Designing an antibody against a MORN repeat protein

A tryptophan on the target's N-terminal helix lies against all three heavy-chain binding loops of the starting antibody. The target is a MORN repeat-containing protein from a Gemmatimonadota bacterium, possibly a single domain of it, and the binder is an Fv, a pair of heavy-chain and light-chain variable domains. All structures and binding outcomes here are computed, and none has been tested by experiment.

The target sequence is: MLQELLAKWRSRNDGPYEDYHDNGELWMKGSYSDGKEDGPFESFFKNGQPEWVCSFAKGELNGPFESYHEDGQLESKGSYSHGKKCGEWTEGTETVRYPSCPPARD

The starting design is: VH: QVQLQESGPGLVAPSQSLSITCTVSGFLLKFSEINWVRQPPGKGLEWLGMIFARGITVYNSALKSRLSISKDNSKSQVFLKMNSLHTDDTARYYCARLVGFQLDYWGQGTTVTVSS VL: DIVLTQSPASLSASVGETVTITCRASGNINDELAWYQQKQGKSPQLLVYYADRLEDGVPSRFSGSGSGTQYSLKINSLQPDDFGSYYCQHLDDSLTFGGGTKLEIK

Folding the sequences together gives this model.
Amino acid sequence: MLQELLAKWRSRNDGPYEDYHDNGELWMKGSYSDGKEDGPFESFFKNGQPEWVCSFAKGELNGPFESYHEDGQLESKGSYSHGKKCGEWTEGTETVRYPSCPPARD
Amino acid sequence: QVQLQESGPGLVAPSQSLSITCTVSGFLLKFSEINWVRQPPGKGLEWLGMIFARGITVYNSALKSRLSISKDNSKSQVFLKMNSLHTDDTARYYCARLVGFQLDYWGQGTTVTVSS
Amino acid sequence: DIVLTQSPASLSASVGETVTITCRASGNINDELAWYQQKQGKSPQLLVYYADRLEDGVPSRFSGSGSGTQYSLKINSLQPDDFGSYYCQHLDDSLTFGGGTKLEIK
Repeated sequence: MLQELLAKWRSRNDGPYEDYHDNGELWMKGSYSDGKEDGPFESFFKNGQPEWVCSFAKGELNGPFESYHEDGQLESKGSYSHGKKCGEWTEGTETVRYPSCPPARD
Repeated sequence: QVQLQESGPGLVAPSQSLSITCTVSGFLLKFSEINWVRQPPGKGLEWLGMIFARGITVYNSALKSRLSISKDNSKSQVFLKMNSLHTDDTARYYCARLVGFQLDYWGQGTTVTVSS
Repeated sequence: DIVLTQSPASLSASVGETVTITCRASGNINDELAWYQQKQGKSPQLLVYYADRLEDGVPSRFSGSGSGTQYSLKINSLQPDDFGSYYCQHLDDSLTFGGGTKLEIK
């Protein structure tokens, strides 16, 4: 059991990765670079509904973020920069403002 | 910014239990593996165990009978419990995030002194 | 379990010198070795992963090398801020640290 978990864990070194709930439904998918989360990530409830749709850069939350309740209703939406919320967010029924996101650069 | 911060009791008597909380931010605990590491005064680093994203735990075999790691994803907190404390358990206790096969971010650590 | 043996246990050097610290594994670890720096009174910080890859923000005067069972950390042109302790690390069935190398100012 432990060796199998570690072997599965070691497969998260580079490229696409998926994992599954105990019932066989998709739990999460995304990509890794040098063992760190990089690019789009998605997670799902056991019922198949999206839970989190987000982005990472070098293992930190970075870019668009959305979260949902199990019934599919939006829970929160906004952006992260280097692991911190930035800009305007929807949190439940409220709008919350964080420090401005750094400008995107070429 | 990825951050981890430990909070613990400071001073604990022998034979009692230790509880430390690691609070994280800048990443989603649900997708992450968190490790506990301690360092006795003037000595090296000792791995205690880890909790995987799915909640499965692995422990240092020498300490396994006394350790329990758990988490609350909604609070972004990881918990370390150690039972039956000895004075040899005096150390600075860290939590750290596993990325790939290494620990890229560490908390500042919290010192626990086990003394009568 | 893999055992990591660091040498030397302590080392004295002057600002501007180049030093090399070694880590020997009890078996082949396929470059899965990390190096950490711990300054006095601070938490460890990741320097090198996968034997020779530099963590973002680490000065280029640090470099890792090695393969199989023999690994090294080289610090070119020592700066005052480089003094402290250095640890190697591997993850297999368990997460293992080397015994450490204390780098002191001469």

Numbering runs sequentially along each chain, without an antibody numbering scheme, and that tryptophan is target Trp9. Each round applies one or more swaps to the parent, the best design so far, and is judged against it.

What does heavy-chain R54L do? Arg54, in CDR-H2, forms salt bridges with target Asp19 and Asp22, hydrogen-bonds to the Tyr20 backbone and rests on Trp27, though it also sits near positive Lys8. Predicted affinity decreases, and the parent stays. The model cannot place this variant reliably, but leucine plausibly lacks the charge and reach that the acidic patch calls for.

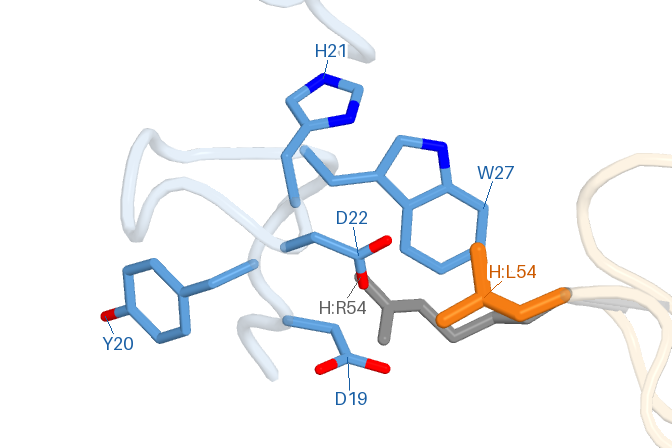
Heavy-chain R54L near target Asp19, Tyr20, Asp22 and Trp27, with the old side chain gray, the new one orange and target residues blue. Throughout, dashed lines are the polar contacts of just the one model drawn; the text goes by what most predictions agree on, which may be fewer bonds.

How does heavy-chain A53F+G100R fare? Ala53, in CDR-H2, only grazes target Trp27, and Gly100, in CDR-H3, brushes target Trp9 and Gly35. The pair is predicted to improve binding and becomes the parent. Phe53 lies against target Arg12 and Trp27. Arg100 contacts target Gly35 and holds Asp34 by both side chain and backbone, despite the nearby positive Lys36. Both swaps seem to fill unused space, and neither can take sole credit.

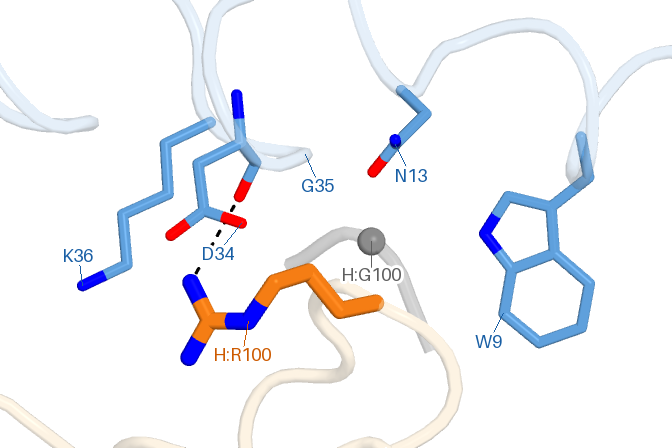
Heavy-chain G100R beside target Trp9, Asp34, Gly35 and Lys36.

What about heavy-chain L28W with light-chain D93F? Leu28, in CDR-H1, nestles among target Trp52, Phe56 and Leu61, while Asp93, in CDR-L3, hydrogen-bonds to target Gln3. Predicted affinity decreases sharply. Trp28 additionally reaches target Cys54 and Phe65, but heavy-chain Phe31 loses target Phe41 and Phe56. Phe93 gives up the hydrogen bond for contact with target Leu6. The larger ring at 28 may crowd its neighbor, although either swap could be responsible.

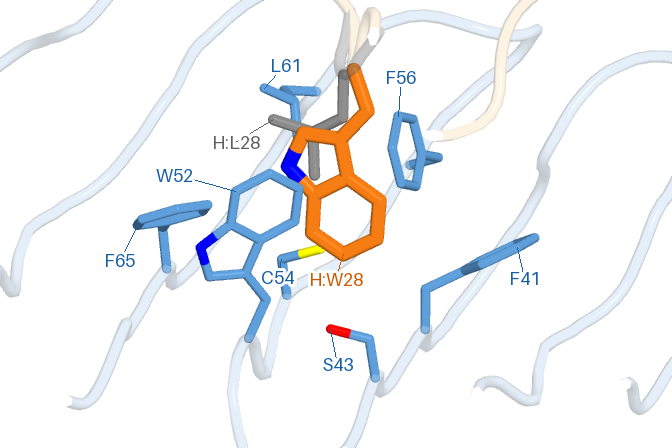
Heavy-chain L28W among target Trp52, Cys54, Phe56, Leu61 and Phe65.

And light-chain D93N alone, at that same hydrogen bond to target Gln3? Predicted affinity is essentially unchanged, so the parent stands. Asn93 keeps the bond, which suggests that the negative charge is dispensable here.

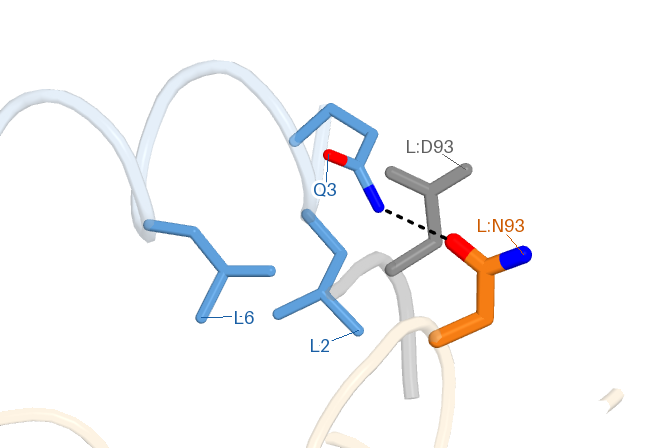
Light-chain D93N near target Leu2, Gln3 and Leu6.

What follows from heavy-chain E33Y? Glu33, in CDR-H1, touches and hydrogen-bonds to target Trp9 and forms a salt bridge with Arg12. The variant is far inferior by the score. Tyr33 leans on target Leu5 and Trp9, but both polar links are gone. Ring contact is apparently a poor substitute for an acid facing an arginine.

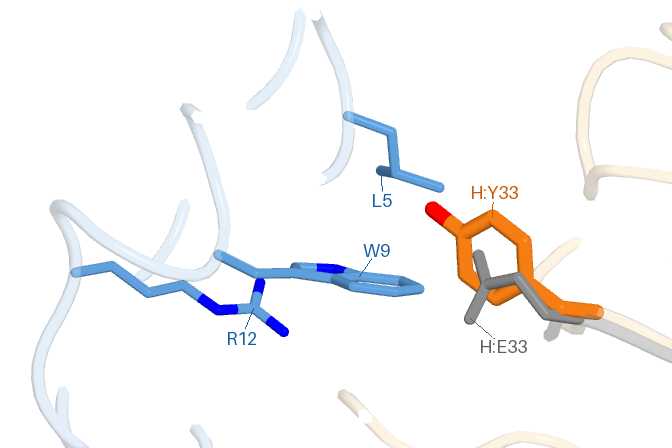
Heavy-chain E33Y beside target Leu5, Trp9 and Arg12.

Where does heavy-chain F31H with light-chain Y50E lead? Phe31, in CDR-H1, sits against target Met28, Phe41, Ser43 and Phe56, whereas Tyr50, in CDR-L2, scarcely meets target Asn13. The combination is predicted to impair binding severely, and it yields no dependable structure. A polar histidine would suit that largely hydrophobic patch poorly, but the light-chain swap may contribute too.

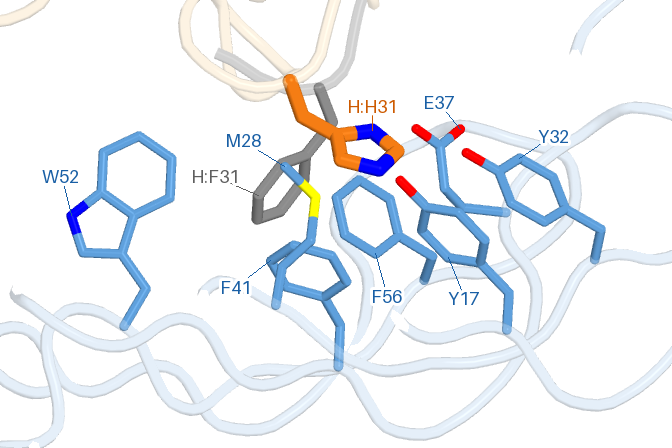
Heavy-chain F31H among target Met28, Phe41, Trp52 and Phe56.

What happens with heavy-chain I56F+L98Y? Ile56, in CDR-H2, touches target Leu5, and Leu98, in CDR-H3, touches target Trp9. Predicted affinity decreases. Each ring keeps the same partner, while heavy-chain Arg100 loses part of its hold on target Asp34. The added bulk may shift CDR-H3, though the two swaps cannot be separated.

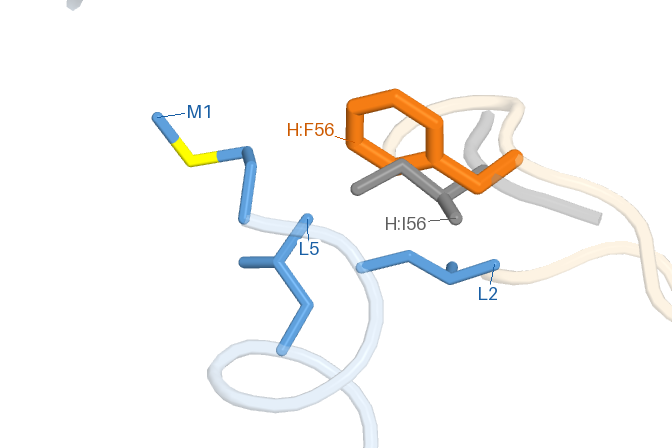
Heavy-chain I56F near target Met1, Leu2 and Leu5.

Does light-chain D92M matter? Asp92, in CDR-L3, makes only glancing contact with target Leu6. The score finds the variant level with the parent, which is kept. Met92 merely skims target Leu6 and Arg10, so the position is probably too peripheral to count for much.

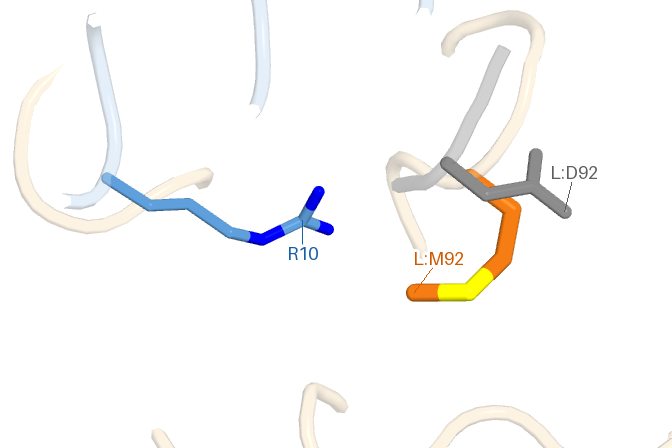
Light-chain D92M near target Arg10.

What does heavy-chain F101D bring? Phe101, in CDR-H3, lies against target Trp9 and Arg10. Predicted affinity holds about steady, and the swap is not kept. Asp101 forms a salt bridge with target Arg10, which may offset the lost ring contacts. An arginine offers both a surface to lean on and a charge to pair with.

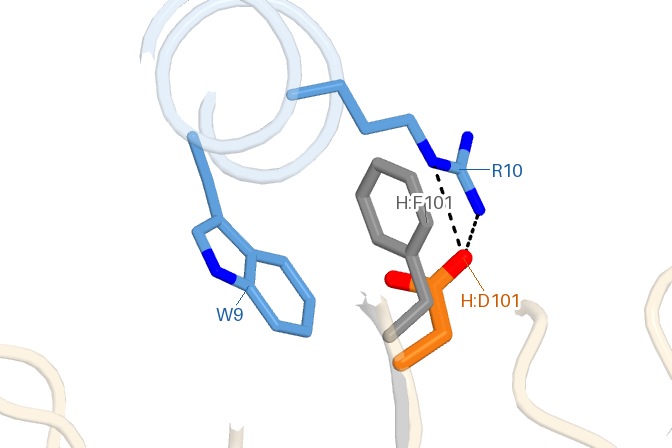
Heavy-chain F101D beside target Trp9 and Arg10.

How does heavy-chain I56L with light-chain Y49R compare? Ile56 touches target Leu5, and Tyr49, in the framework, rests on target Asp34 and hydrogen-bonds to it. This pair is inferior by the score. Leu56 adds contact with target Leu2, and Arg49 forms a salt bridge with Asp34. Heavy-chain Arg100, however, loosens its grip on Asp34 and picks up target Asp14. The arginines may compete for the same acid, although Leu56 cannot be ruled out.

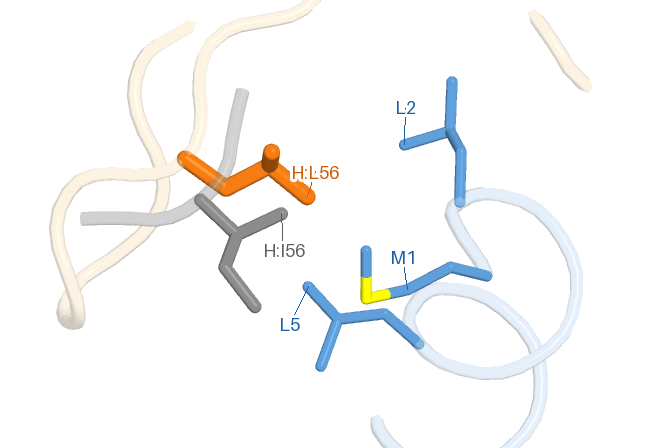
Heavy-chain I56L near target Met1, Leu2 and Leu5.

What is the effect of light-chain R53G? Arg53, in CDR-L2, has only slight contact with target Asp34 in this parent. The swap is predicted to impair binding. Gly53 makes no lasting contact, and light-chain Tyr49 loses its hydrogen bond to target Asp34. Arg53 may therefore support its neighbors, or glycine may make the loop too flexible.

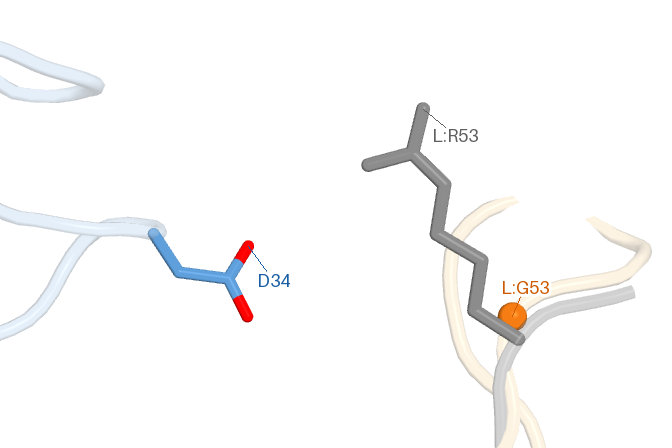
Light-chain R53G near target Asp34.

What if heavy-chain I56E puts an acid in place of the isoleucine touching target Leu5? Predicted affinity increases, and this design becomes the parent. Glu56 still just touches target Leu5, so the contacts do not explain the gain. The positive charges along that helix might favor an acid nearby.

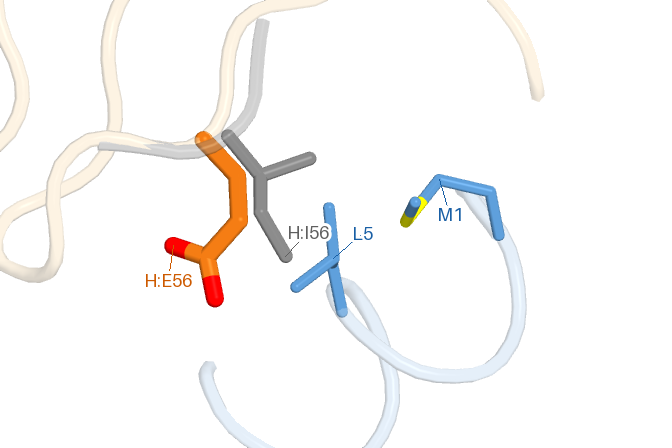
Heavy-chain I56E near target Met1 and Leu5.

What comes of heavy-chain L98M, at the leucine that leans on target Trp9? The variant is far superior by the score and is carried forward. Met98 itself only brushes target Leu6. Meanwhile Trp9 gains contact with heavy-chain Phe53 and Arg54 and loses it with heavy-chain Glu33 and Phe101. The benefit seems indirect: a flexible, unbranched side chain may let the tryptophan settle toward CDR-H2.

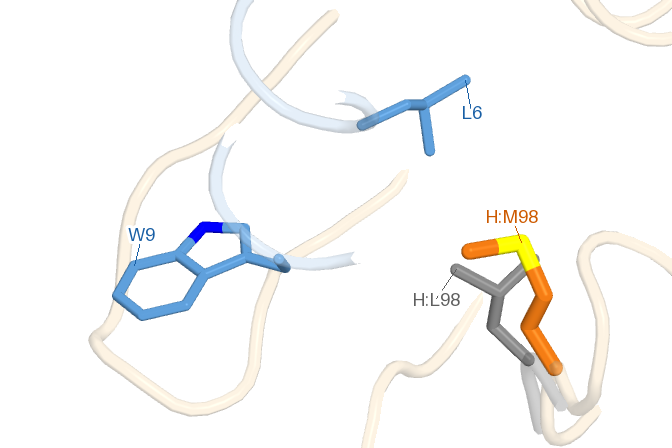
Heavy-chain L98M beside target Leu6 and Trp9.

How does heavy-chain F53R turn out? Phe53 now sits among target Trp9, Arg12, Tyr17 and Trp27. Predicted affinity decreases, so phenylalanine stays. Arg53 keeps target Trp27 and hydrogen-bonds to Tyr17 and Tyr32, but it leaves Trp9 and brings a positive charge close to Arg12. Repulsion and lost aromatic contact probably outweigh the new bonds.

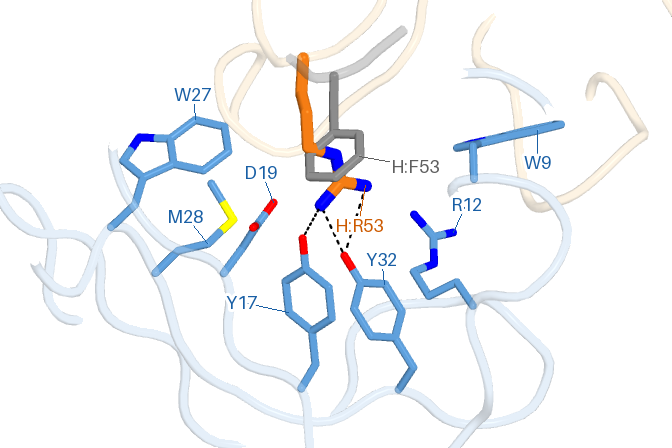
Heavy-chain F53R among target Trp9, Arg12, Tyr17, Trp27 and Tyr32.

What does the shorter acid of heavy-chain E56D change? In the present parent, Glu56 touches target Leu5 and Trp9 and forms a salt bridge with Lys8. Predicted affinity stays about the same, and Glu56 is retained. Asp56 keeps only target Leu5, suggesting that a negative charge in this area matters more than that particular bridge.

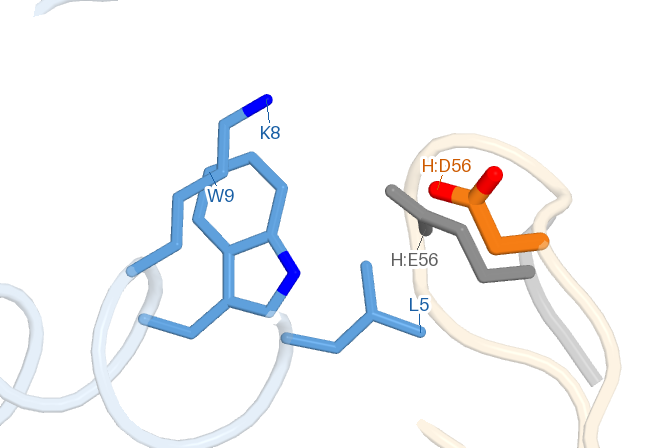
Heavy-chain E56D near target Leu5, Lys8 and Trp9.

The best design overall carries heavy-chain A53F+I56E+L98M+G100R and the original light chain. It is far superior to the start by the score, and its interface is modeled with confidence.

Its sequence is: VH: QVQLQESGPGLVAPSQSLSITCTVSGFLLKFSEINWVRQPPGKGLEWLGMIFFRGETVYNSALKSRLSISKDNSKSQVFLKMNSLHTDDTARYYCARMVRFQLDYWGQGTTVTVSS VL: DIVLTQSPASLSASVGETVTITCRASGNINDELAWYQQKQGKSPQLLVYYADRLEDGVPSRFSGSGSGTQYSLKINSLQPDDFGSYYCQHLDDSLTFGGGTKLEIK

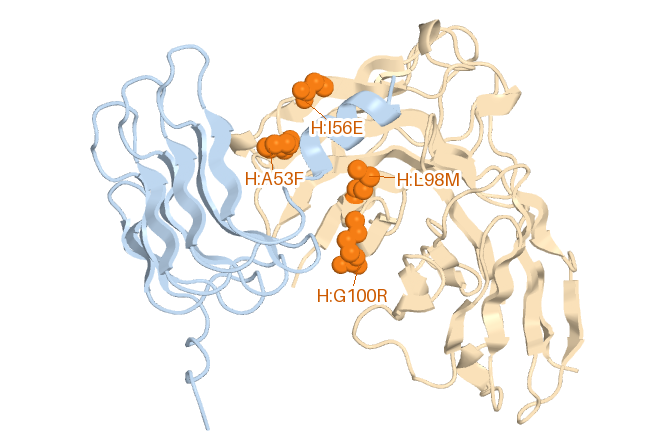
The whole final complex, with the target pale blue, the binder pale orange and the side chains that differ from the start as orange spheres.

So what does this target want from a binder? Around target Trp9, the predictions favor aromatic contact, supplied by heavy-chain Phe52 and Phe53, with methionine preferred to leucine at heavy-chain 98. They favor an acid at heavy-chain 33 facing target Arg12, and either acid at heavy-chain 56 near target Lys8. Heavy-chain Leu28 and Phe31 cover the hydrophobic patch around target Phe56, and both are best left in place, although each was changed only alongside another swap.

On the target's acidic side, the predictions favor heavy-chain Arg54 at Asp19, and heavy-chain Arg100 with light-chain Tyr49 at Asp34, backed by light-chain Arg53. Heavy-chain 101 and light-chain 92 and 93 tolerate the single swaps tried. The predictions argue against a positive charge beside target Arg12, against exchanging the charged residues at heavy-chain 33 and 54 for uncharged ones and, more tentatively, against extra bulk at heavy-chain 28 or 98 and another arginine crowding target Asp34.